User: The target is a DUF1876 domain-containing protein: MQEVVPMENRWNVEVTFEEDGTRTAATARLTGPNAPDCVGHGYSRRNPHDKPEPKIGEEVATARALSNLAHELLEKAAADIEAVTHQEAHLHA

The starting antibody Fv is: VH: QVQLVQSGAEVKKPGASVKVSCKASGYDFDWYAINWMRQAPGQGLEWMGWIYPFVDKTTYADKFQGRVTFTLDTSISTAYMELSRLRSDDTAVYYCARQRKYTRNLDYWGQGTLVTVSS VL: DVVMTQSPLSLPVTLGQPASISCRSSQSLSNSNGYTYLHWYLQKPGQSPQLLIYLASNRARGVPDRFSGSGSGTDFTLKISRVEAEDVGVYYCMQGLQDPYTFGQGTKLEIK

The predicted pose of the binder on its target:
């Protein structure tokens, strides 16, 4: 008796940063086989008089970008479900 | 509940400008585009453009390019539409509406703001 | 620009009878992603527009199932199986395929 093991489907999230002195902007891009074209964005703002703390800014911006990406994925999934059911769907994280 | 509440009616003279506000509540303001439409008395709907708060990206219909500006105050979840060099044929009810990104429909609308342009 | 043409522009209907509204676009509203960017809105007297149907055939939340949308490509239809008094208003189709987004002229539904 043979068991068929499905191949792994893998998506990747890459987070990149852009700094402008008062803001850290993070972009979370989803890639992979059949991955939806979804991108999450997040900012962290600091007072220009504060000591620069790049790790804190990146941590906050990343968290916000990933939260936004999750929202984008749920919205895309809802739209795809609606294309099948023809009734409005609201998905929650 | 998602709600868009617009500023009150305005009366303006030709050549002036008007700025209409649209305050959003009940959702994450940054994550949805706001579209602006207008409707002249007894007429149909006309799309003016949209603004996407998160990246502060705008698109203006060519007819309004150079006269309309969309802006935001994200701290109070509010979008603004400013129309300059007003003419009598700019008299209309102006609407803001939230757009679903992937399906592109306008799922929630403000109550409308009457702008009257008369000499 | 994509031109949206509705017919009829005026639609008197007897209460309880069916109604049908046509919308035609000057080019196909189908996208390679499988979506057809055609939406229907109802503007009741004295109110702002409200979404009825999106992507040609999807009922928005809270819209009664007596409303249905159909069509593909360039020809679209909104049907009301039994018209009720609350259905009075102006119906607009809208394309969301490309800038500028455009609306049909509107169909005024009245109870006769």
């Amino acid at each position: 008796m043979q068991e068929v093991v499905p191949m792994e489907n893998r998506w990747n999230v890459e987070v990149t940063f852009e700094e402008d002195g008062t803001r850290t902007a993070a972009t979370a891009r989803l890639t992979g086989p059949n991955a939806p074209d979804c991108v999450g964005h997040g900012y962290s703002r600091r007072n220009p008089h504060d000591k620069p703390e790049p790790k804190i800014g990146e941590e906050v911006a990343t968290a916000r970008a990933l939260s936004n990406l999750a929202h984008e994925l749920l919205e895309k999934a809802a739209a795809d479900i609606e294309a099948v059911t023809h009734q409005e769907a609201h998905l929650h994280a | 509940q998602v709600q868009l509440v617009q500023s009150g009616a305005e009366v303006k003279k030709p050549g002036a400008s008007v700025k209409v506000s649209c305050k959003a509540s009940g959702y994450d303001f940054d994550w949805y585009a706001i579209n602006w439409m207008r409707q002249a008395p007894g007429q149909g709907l006309e799309w003016m453009g949209w603004i996407y708060p998160f990246v502060d990206k705008t698109t203006y219909a060519d007819k309004f390019q150079g006269r309309v500006t969309f802006t935001l105050d994200t701290s109070i979840s509010t979008a603004y539409m400013e129309l300059s060099r007003l003419r009598s044929d700019d008299t209309a009810v102006y609407y803001c509406a939230r757009q679903r990104k992937y399906t592109r429909n306008l799922d929630y609308w403000g109550q409308g703001t009457l702008v009257t342009v008369s000499s | 620009d994509v031109v949206m043409t509705q017919s009829p522009l005026s639609l008197p209907v007897t209460l309880g009878q069916p109604a049908s509204i046509s919308c035609r676009s000057s080019q196909s509203l189908s996208n390679s992603n499988g979506y057809t960017y055609l939406h229907w809105y109802l503007q009741k007297p004295g109110q702002s527009p409200q979404l009825l149907i999106y992507l040609a055939s999807n009922r928005a939340r809270g819209v009664p199932d007596r409303f249905s949308g159909s069509g593909s490509g360039t020809d679209f239809t909104l049907k009301i199986s039994r018209v009720e008094a609350e259905d009075v208003g102006v119906y607009y189709c809208m394309q969301g395929l490309q800038d500028p987004y455009t609306f049909g002229q509107g169909t005024k539904l009245e109870i006769k």

Where do they meet?

Advisor: The site follows the target's helical stretch from Ser67 to Ala83, taking in strand residues His41 and Tyr43 and the loop around His86. Numbering is sequential along each chain, not by an antibody scheme. Every effect rests on a model's assessment of the interface, so structures and outcomes alike are computed, not measured.

User: Heavy-chain Val55 rests against target His41. Is the antibody a worse binder after V55T?

Advisor: Yes, it is predicted to bind far worse, so the start remains the incumbent, the best design so far. The variant cannot be placed reliably on the target, leaving no contacts to explain the loss.

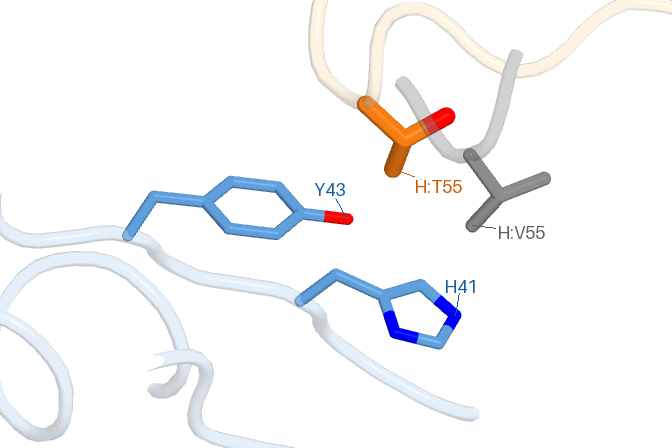
Heavy-chain V55T beside target His41 and Tyr43, with the old side chain gray, the new one orange and target residues blue. Here and below, any dashes link polar atoms that lie close in one sampled model; the text follows the consensus of the predictions, so the two can differ.

User: Light-chain Asn58 touches and hydrogen-bonds to target His86. Can the N58V variant out-bind the incumbent?

Advisor: Yes, by a large predicted margin, and it takes over. Valine lies against target Glu82, His86 and Gln87, while light-chain Arg59 gains backbone hydrogen bonds to target His86 and Glu88. The compact, branched side chain probably seats the two loops so their backbones can pair.

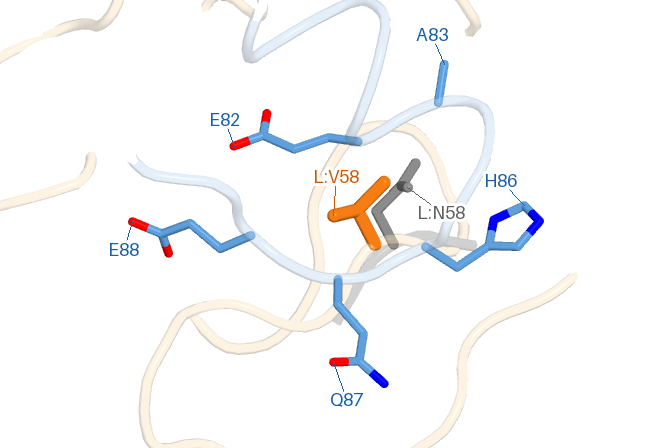
Light-chain N58V with target Glu82, His86, Gln87 and Glu88.

User: Light-chain Tyr54, in the framework, hydrogen-bonds to target Glu82 and touches Glu88; light-chain Ser57 hydrogen-bonds to target His86. Would a variant with Y54H and S57R bind less well?

Advisor: No, it is expected to bind better, and both swaps carry forward. Histidine keeps the bond to target Glu82, arginine leans on His86, and the light chain gains packing against Asp80 and Ala83. A snugger fit may explain the gain, though this pair alone cannot credit either swap.

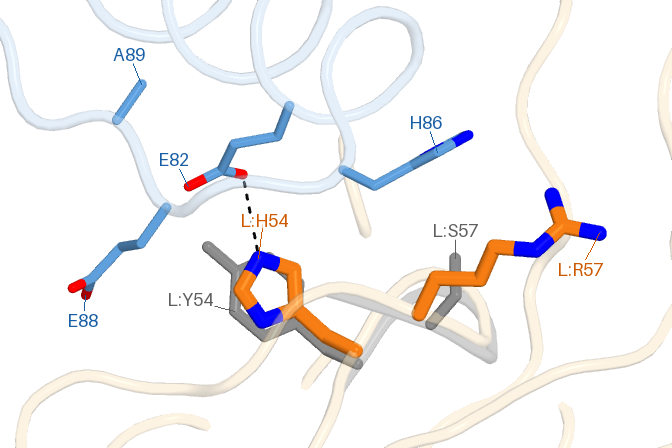
Light-chain Y54H and S57R with target Glu82, His86 and Glu88.

User: Heavy-chain Trp31 covers target Ser67, Asn68 and His71; light-chain Arg61 makes a salt bridge and a backbone hydrogen bond with target Glu88. Describe the change in predicted affinity from W31Y with R61I.

Advisor: Predicted affinity falls sharply. Tyrosine no longer reaches target Ser67, and isoleucine keeps the backbone bond but loses the salt bridge. Reduced cover on the helix, the lost charge or both could be responsible.

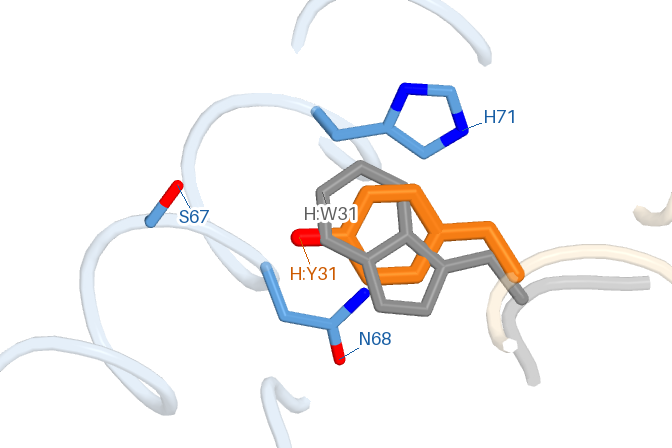
Heavy-chain W31Y with target Ser67, Asn68 and His71.

User: Heavy-chain Arg100 forms a salt bridge with target Glu82, and light-chain Arg57 touches target His86. Is binding worse after R100K and R57A?

Advisor: No, it is predicted to be about the same, so the incumbent stays. Lysine pairs with target Glu75 instead, and alanine still touches His86. This acidic helix seems to offer a positive side chain alternative partners.

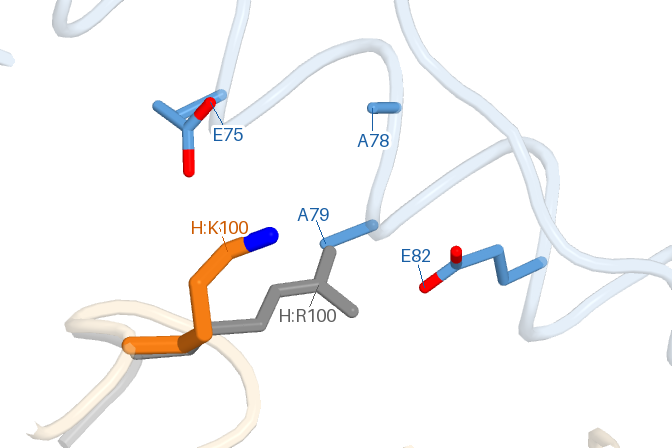
Heavy-chain R100K with target Glu75 and Glu82.

User: Heavy-chain Phe54 sits against target His41 and Tyr43, while light-chain Ala60 grazes target Glu88. Can a variant with F54G and A60E out-bind the incumbent?

Advisor: No, the prediction is a tie, and neither swap is kept. Glycine hardly reaches target His41, glutamate sits near the like-charged Glu88, and the Glu82 salt bridge and a contact with Ala83 disappear. These changes look unfavorable and do not explain the tie.

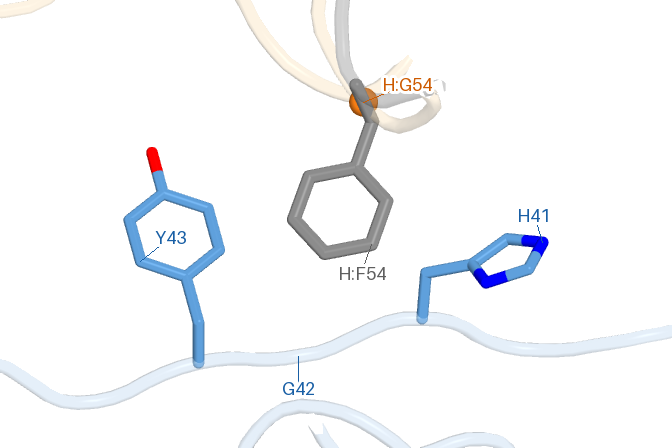
Heavy-chain F54G with target His41, Gly42 and Tyr43.

User: Heavy-chain Tyr102 contacts target Cys38, Glu75 and Lys76 and hydrogen-bonds to Glu72; light-chain His54 hydrogen-bonds to target Glu82. Would a variant with Y102L and H54L bind less well?

Advisor: Yes, far less well in the prediction. Heavy-chain Leu102 retains only target Lys76, and light-chain Leu54 just brushes target Glu82. Light-chain Tyr35 also loses its hydrogen bonds to target Asp80. Leucine side chains cannot hydrogen-bond to these acids, a likely cause, although each swap's share is unknown.

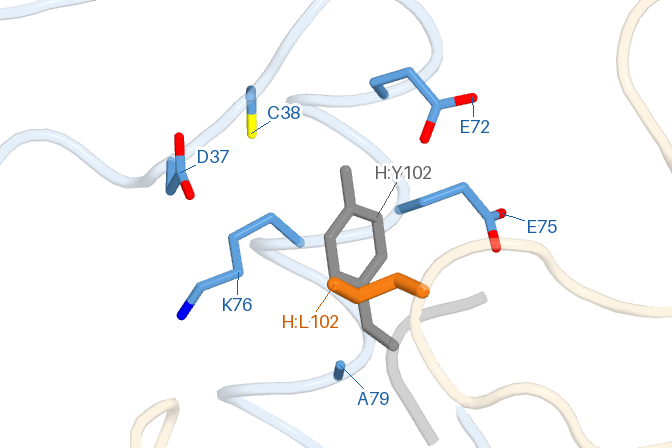
Heavy-chain Y102L with target Cys38, Glu72, Glu75 and Lys76.

User: Starting again from light-chain His54 and its bond to target Glu82, how does predicted affinity change with H54Y alone?

Advisor: Predicted affinity holds steady, and histidine stays. Tyrosine makes the same bond and packing, so either polar ring appears to serve. This points to light-chain S57R as the source of the earlier paired gain, though the tie involving R57A suggests arginine itself is not essential.

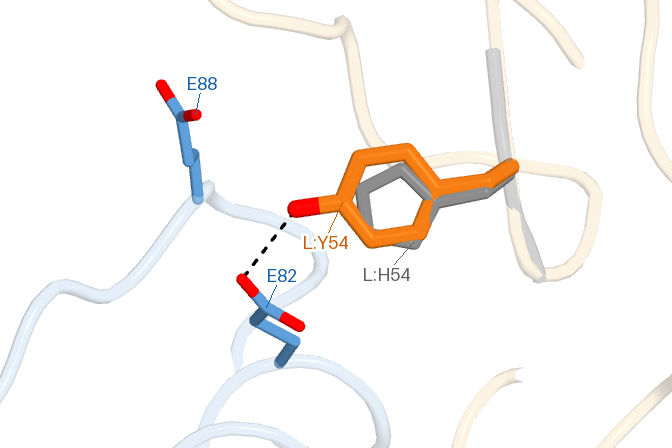
Light-chain H54Y with target Glu82 and Glu88.

User: Light-chain Val58 contacts target Glu82, His86, Gln87 and Glu88. Is the antibody a worse binder after V58P?

Advisor: Yes, modelled binding is worse. Proline loses target Glu88 while keeping the other contacts. Its ring restricts the backbone, which may spoil the fit between the loops.

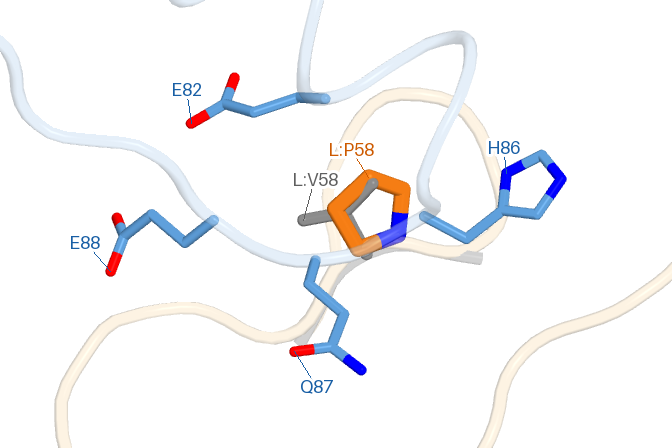
Light-chain V58P with target Glu82, His86, Gln87 and Glu88.

User: Heavy-chain Tyr32 touches and hydrogen-bonds to target His71, and heavy-chain Phe54 meets target His41 and Tyr43. Can a variant with Y32L and F54H out-bind the incumbent?

Advisor: No, it is predicted to fall far short. Leucine makes no stable contact with the target. Histidine forms backbone hydrogen bonds with target His41 and Tyr43 but gives up packing against Tyr43. Losing the ring against target His71 is a plausible cause, but the two effects cannot be separated.

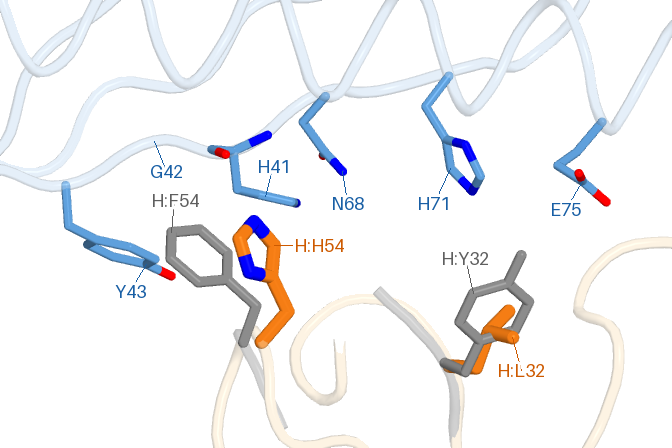
Heavy-chain Y32L and F54H with target His41, Tyr43 and His71.

User: Would heavy-chain F54L alone, replacing the ring against target His41 and Tyr43, bind less well?

Advisor: No, it is predicted to bind better and becomes the incumbent. Leucine keeps both contacts and makes a backbone hydrogen bond with target Tyr43, one also seen in the start. A smaller hydrophobic side chain may let the loop settle more comfortably against the strand.

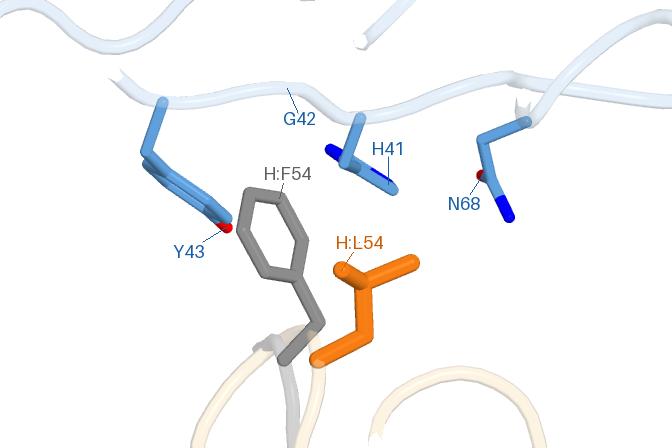
Heavy-chain F54L with target His41, Gly42 and Tyr43.

User: Heavy-chain Lys101 forms a salt bridge with target Glu72. Describe the effect of K101D.

Advisor: Predicted affinity falls. Aspartate puts a negative charge beside target Glu72, probably turning attraction into repulsion. Heavy-chain Arg100 gains a bridge to target Glu75, but apparently cannot compensate.

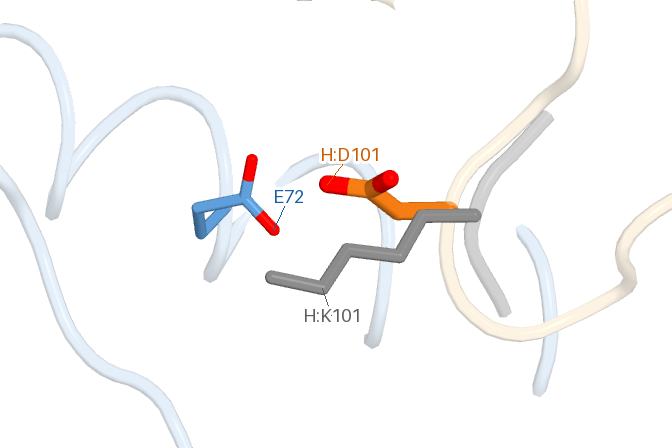
Heavy-chain K101D with target Glu72.

User: Heavy-chain Tyr32 rests on target His71. Is binding worse after Y32W?

Advisor: No, computed binding is about the same, and tyrosine stays. Tryptophan keeps target His71 and also reaches Glu75. An aromatic ring seems sufficient here, with no clear reward for extra size.

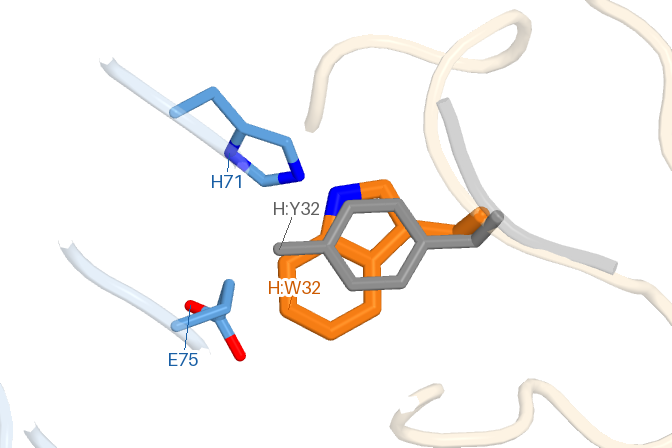
Heavy-chain Y32W with target His71 and Glu75.

User: Heavy-chain Val55 still touches target His41. Can the V55E variant out-bind the incumbent?

Advisor: No, it ties in the prediction, so valine remains. Glutamate keeps the contact with target His41 and adds a hydrogen bond, whose benefit may be offset by the cost of shedding water. Polarity alone therefore seems unlikely to explain the loss with threonine.

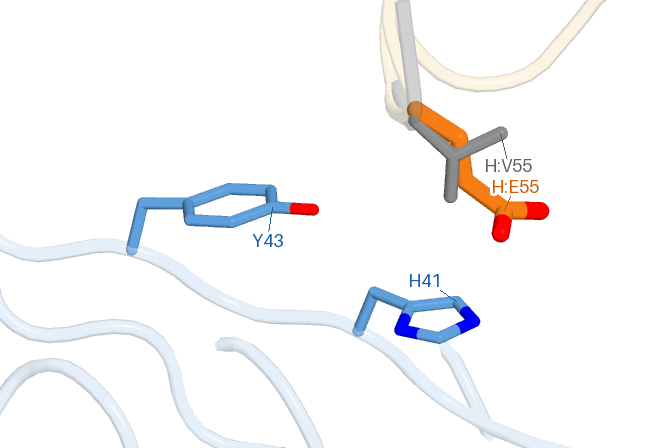
Heavy-chain V55E with target His41 and Tyr43.

User: Light-chain Ala60 only skims target Glu88. Would the A60G variant bind less well?

Advisor: No, it is expected to bind about as well, and alanine is retained. Glycine's contact is similarly faint, suggesting the methyl group contributes little.

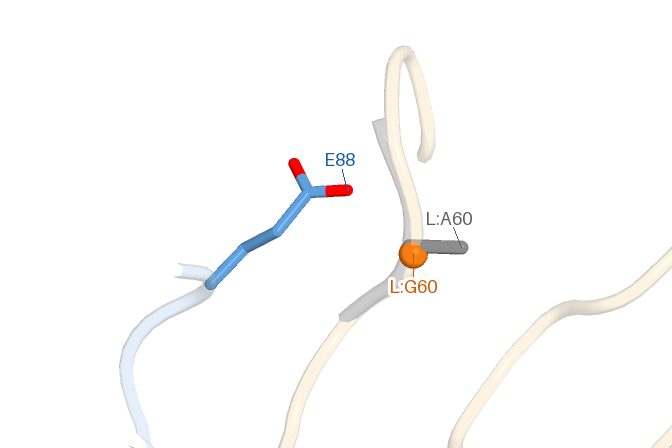
Light-chain A60G with target Glu88.

User: Light-chain Arg61 has a backbone hydrogen bond with target Glu88. What does R61S do to predicted affinity?

Advisor: Predicted affinity holds steady, and the incumbent stands. Serine preserves the bond, presumably because a backbone contact does not need the long, charged side chain.

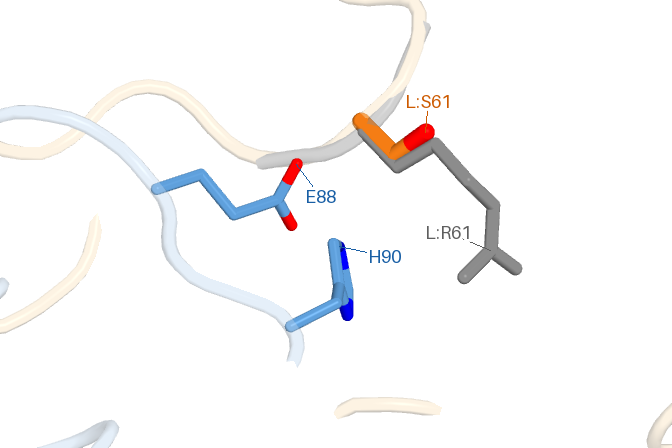
Light-chain R61S with target Glu88 and His90.

User: Which design ranks highest overall?

Advisor: The variant carrying heavy-chain F54L and light-chain Y54H, S57R and N58V. It is predicted to bind far better than the start, with a confidently modelled interface.

Its sequence is: VH: QVQLVQSGAEVKKPGASVKVSCKASGYDFDWYAINWMRQAPGQGLEWMGWIYPLVDKTTYADKFQGRVTFTLDTSISTAYMELSRLRSDDTAVYYCARQRKYTRNLDYWGQGTLVTVSS VL: DVVMTQSPLSLPVTLGQPASISCRSSQSLSNSNGYTYLHWYLQKPGQSPQLLIHLARVRARGVPDRFSGSGSGTDFTLKISRVEAEDVGVYYCMQGLQDPYTFGQGTKLEIK

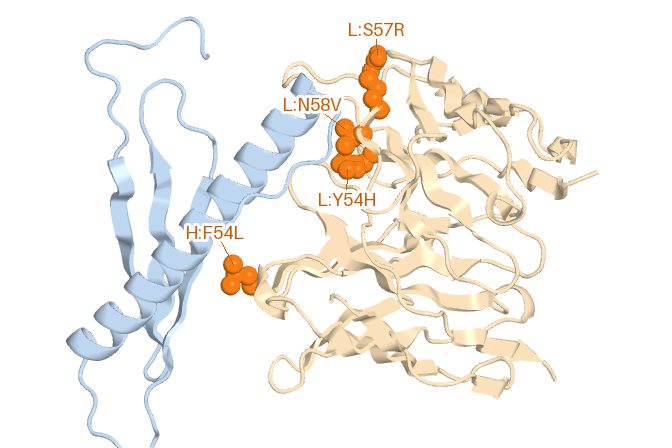
The whole final complex, with the target pale blue, the binder pale orange and side chains that differ from the start as orange spheres.

User: What does this target want from a binder?

Advisor: At the edges of the site, the predictions favor modest hydrophobic side chains that allow backbone hydrogen bonding: light-chain Val58 at the target's His86 loop, and heavy-chain Leu54 on target His41 and Tyr43.

Along the target's acidic helix, they favor positive charge at heavy-chain 101 and probably 100, with hydrogen-bonding rings at heavy-chain 102 and light-chain 54. Near target His71, they favor heavy-chain Trp31 and an aromatic at heavy-chain 32. The case for needing these rings rests on paired swaps, so it is less certain. Light-chain Tyr35 bonds to target Asp80 but is untested, while light-chain 60 and 61 tolerate small replacements.

The predictions argue against aspartate at heavy-chain 101, threonine at heavy-chain 55, proline at light-chain 58 and, more tentatively, trading the helix-facing rings for leucine.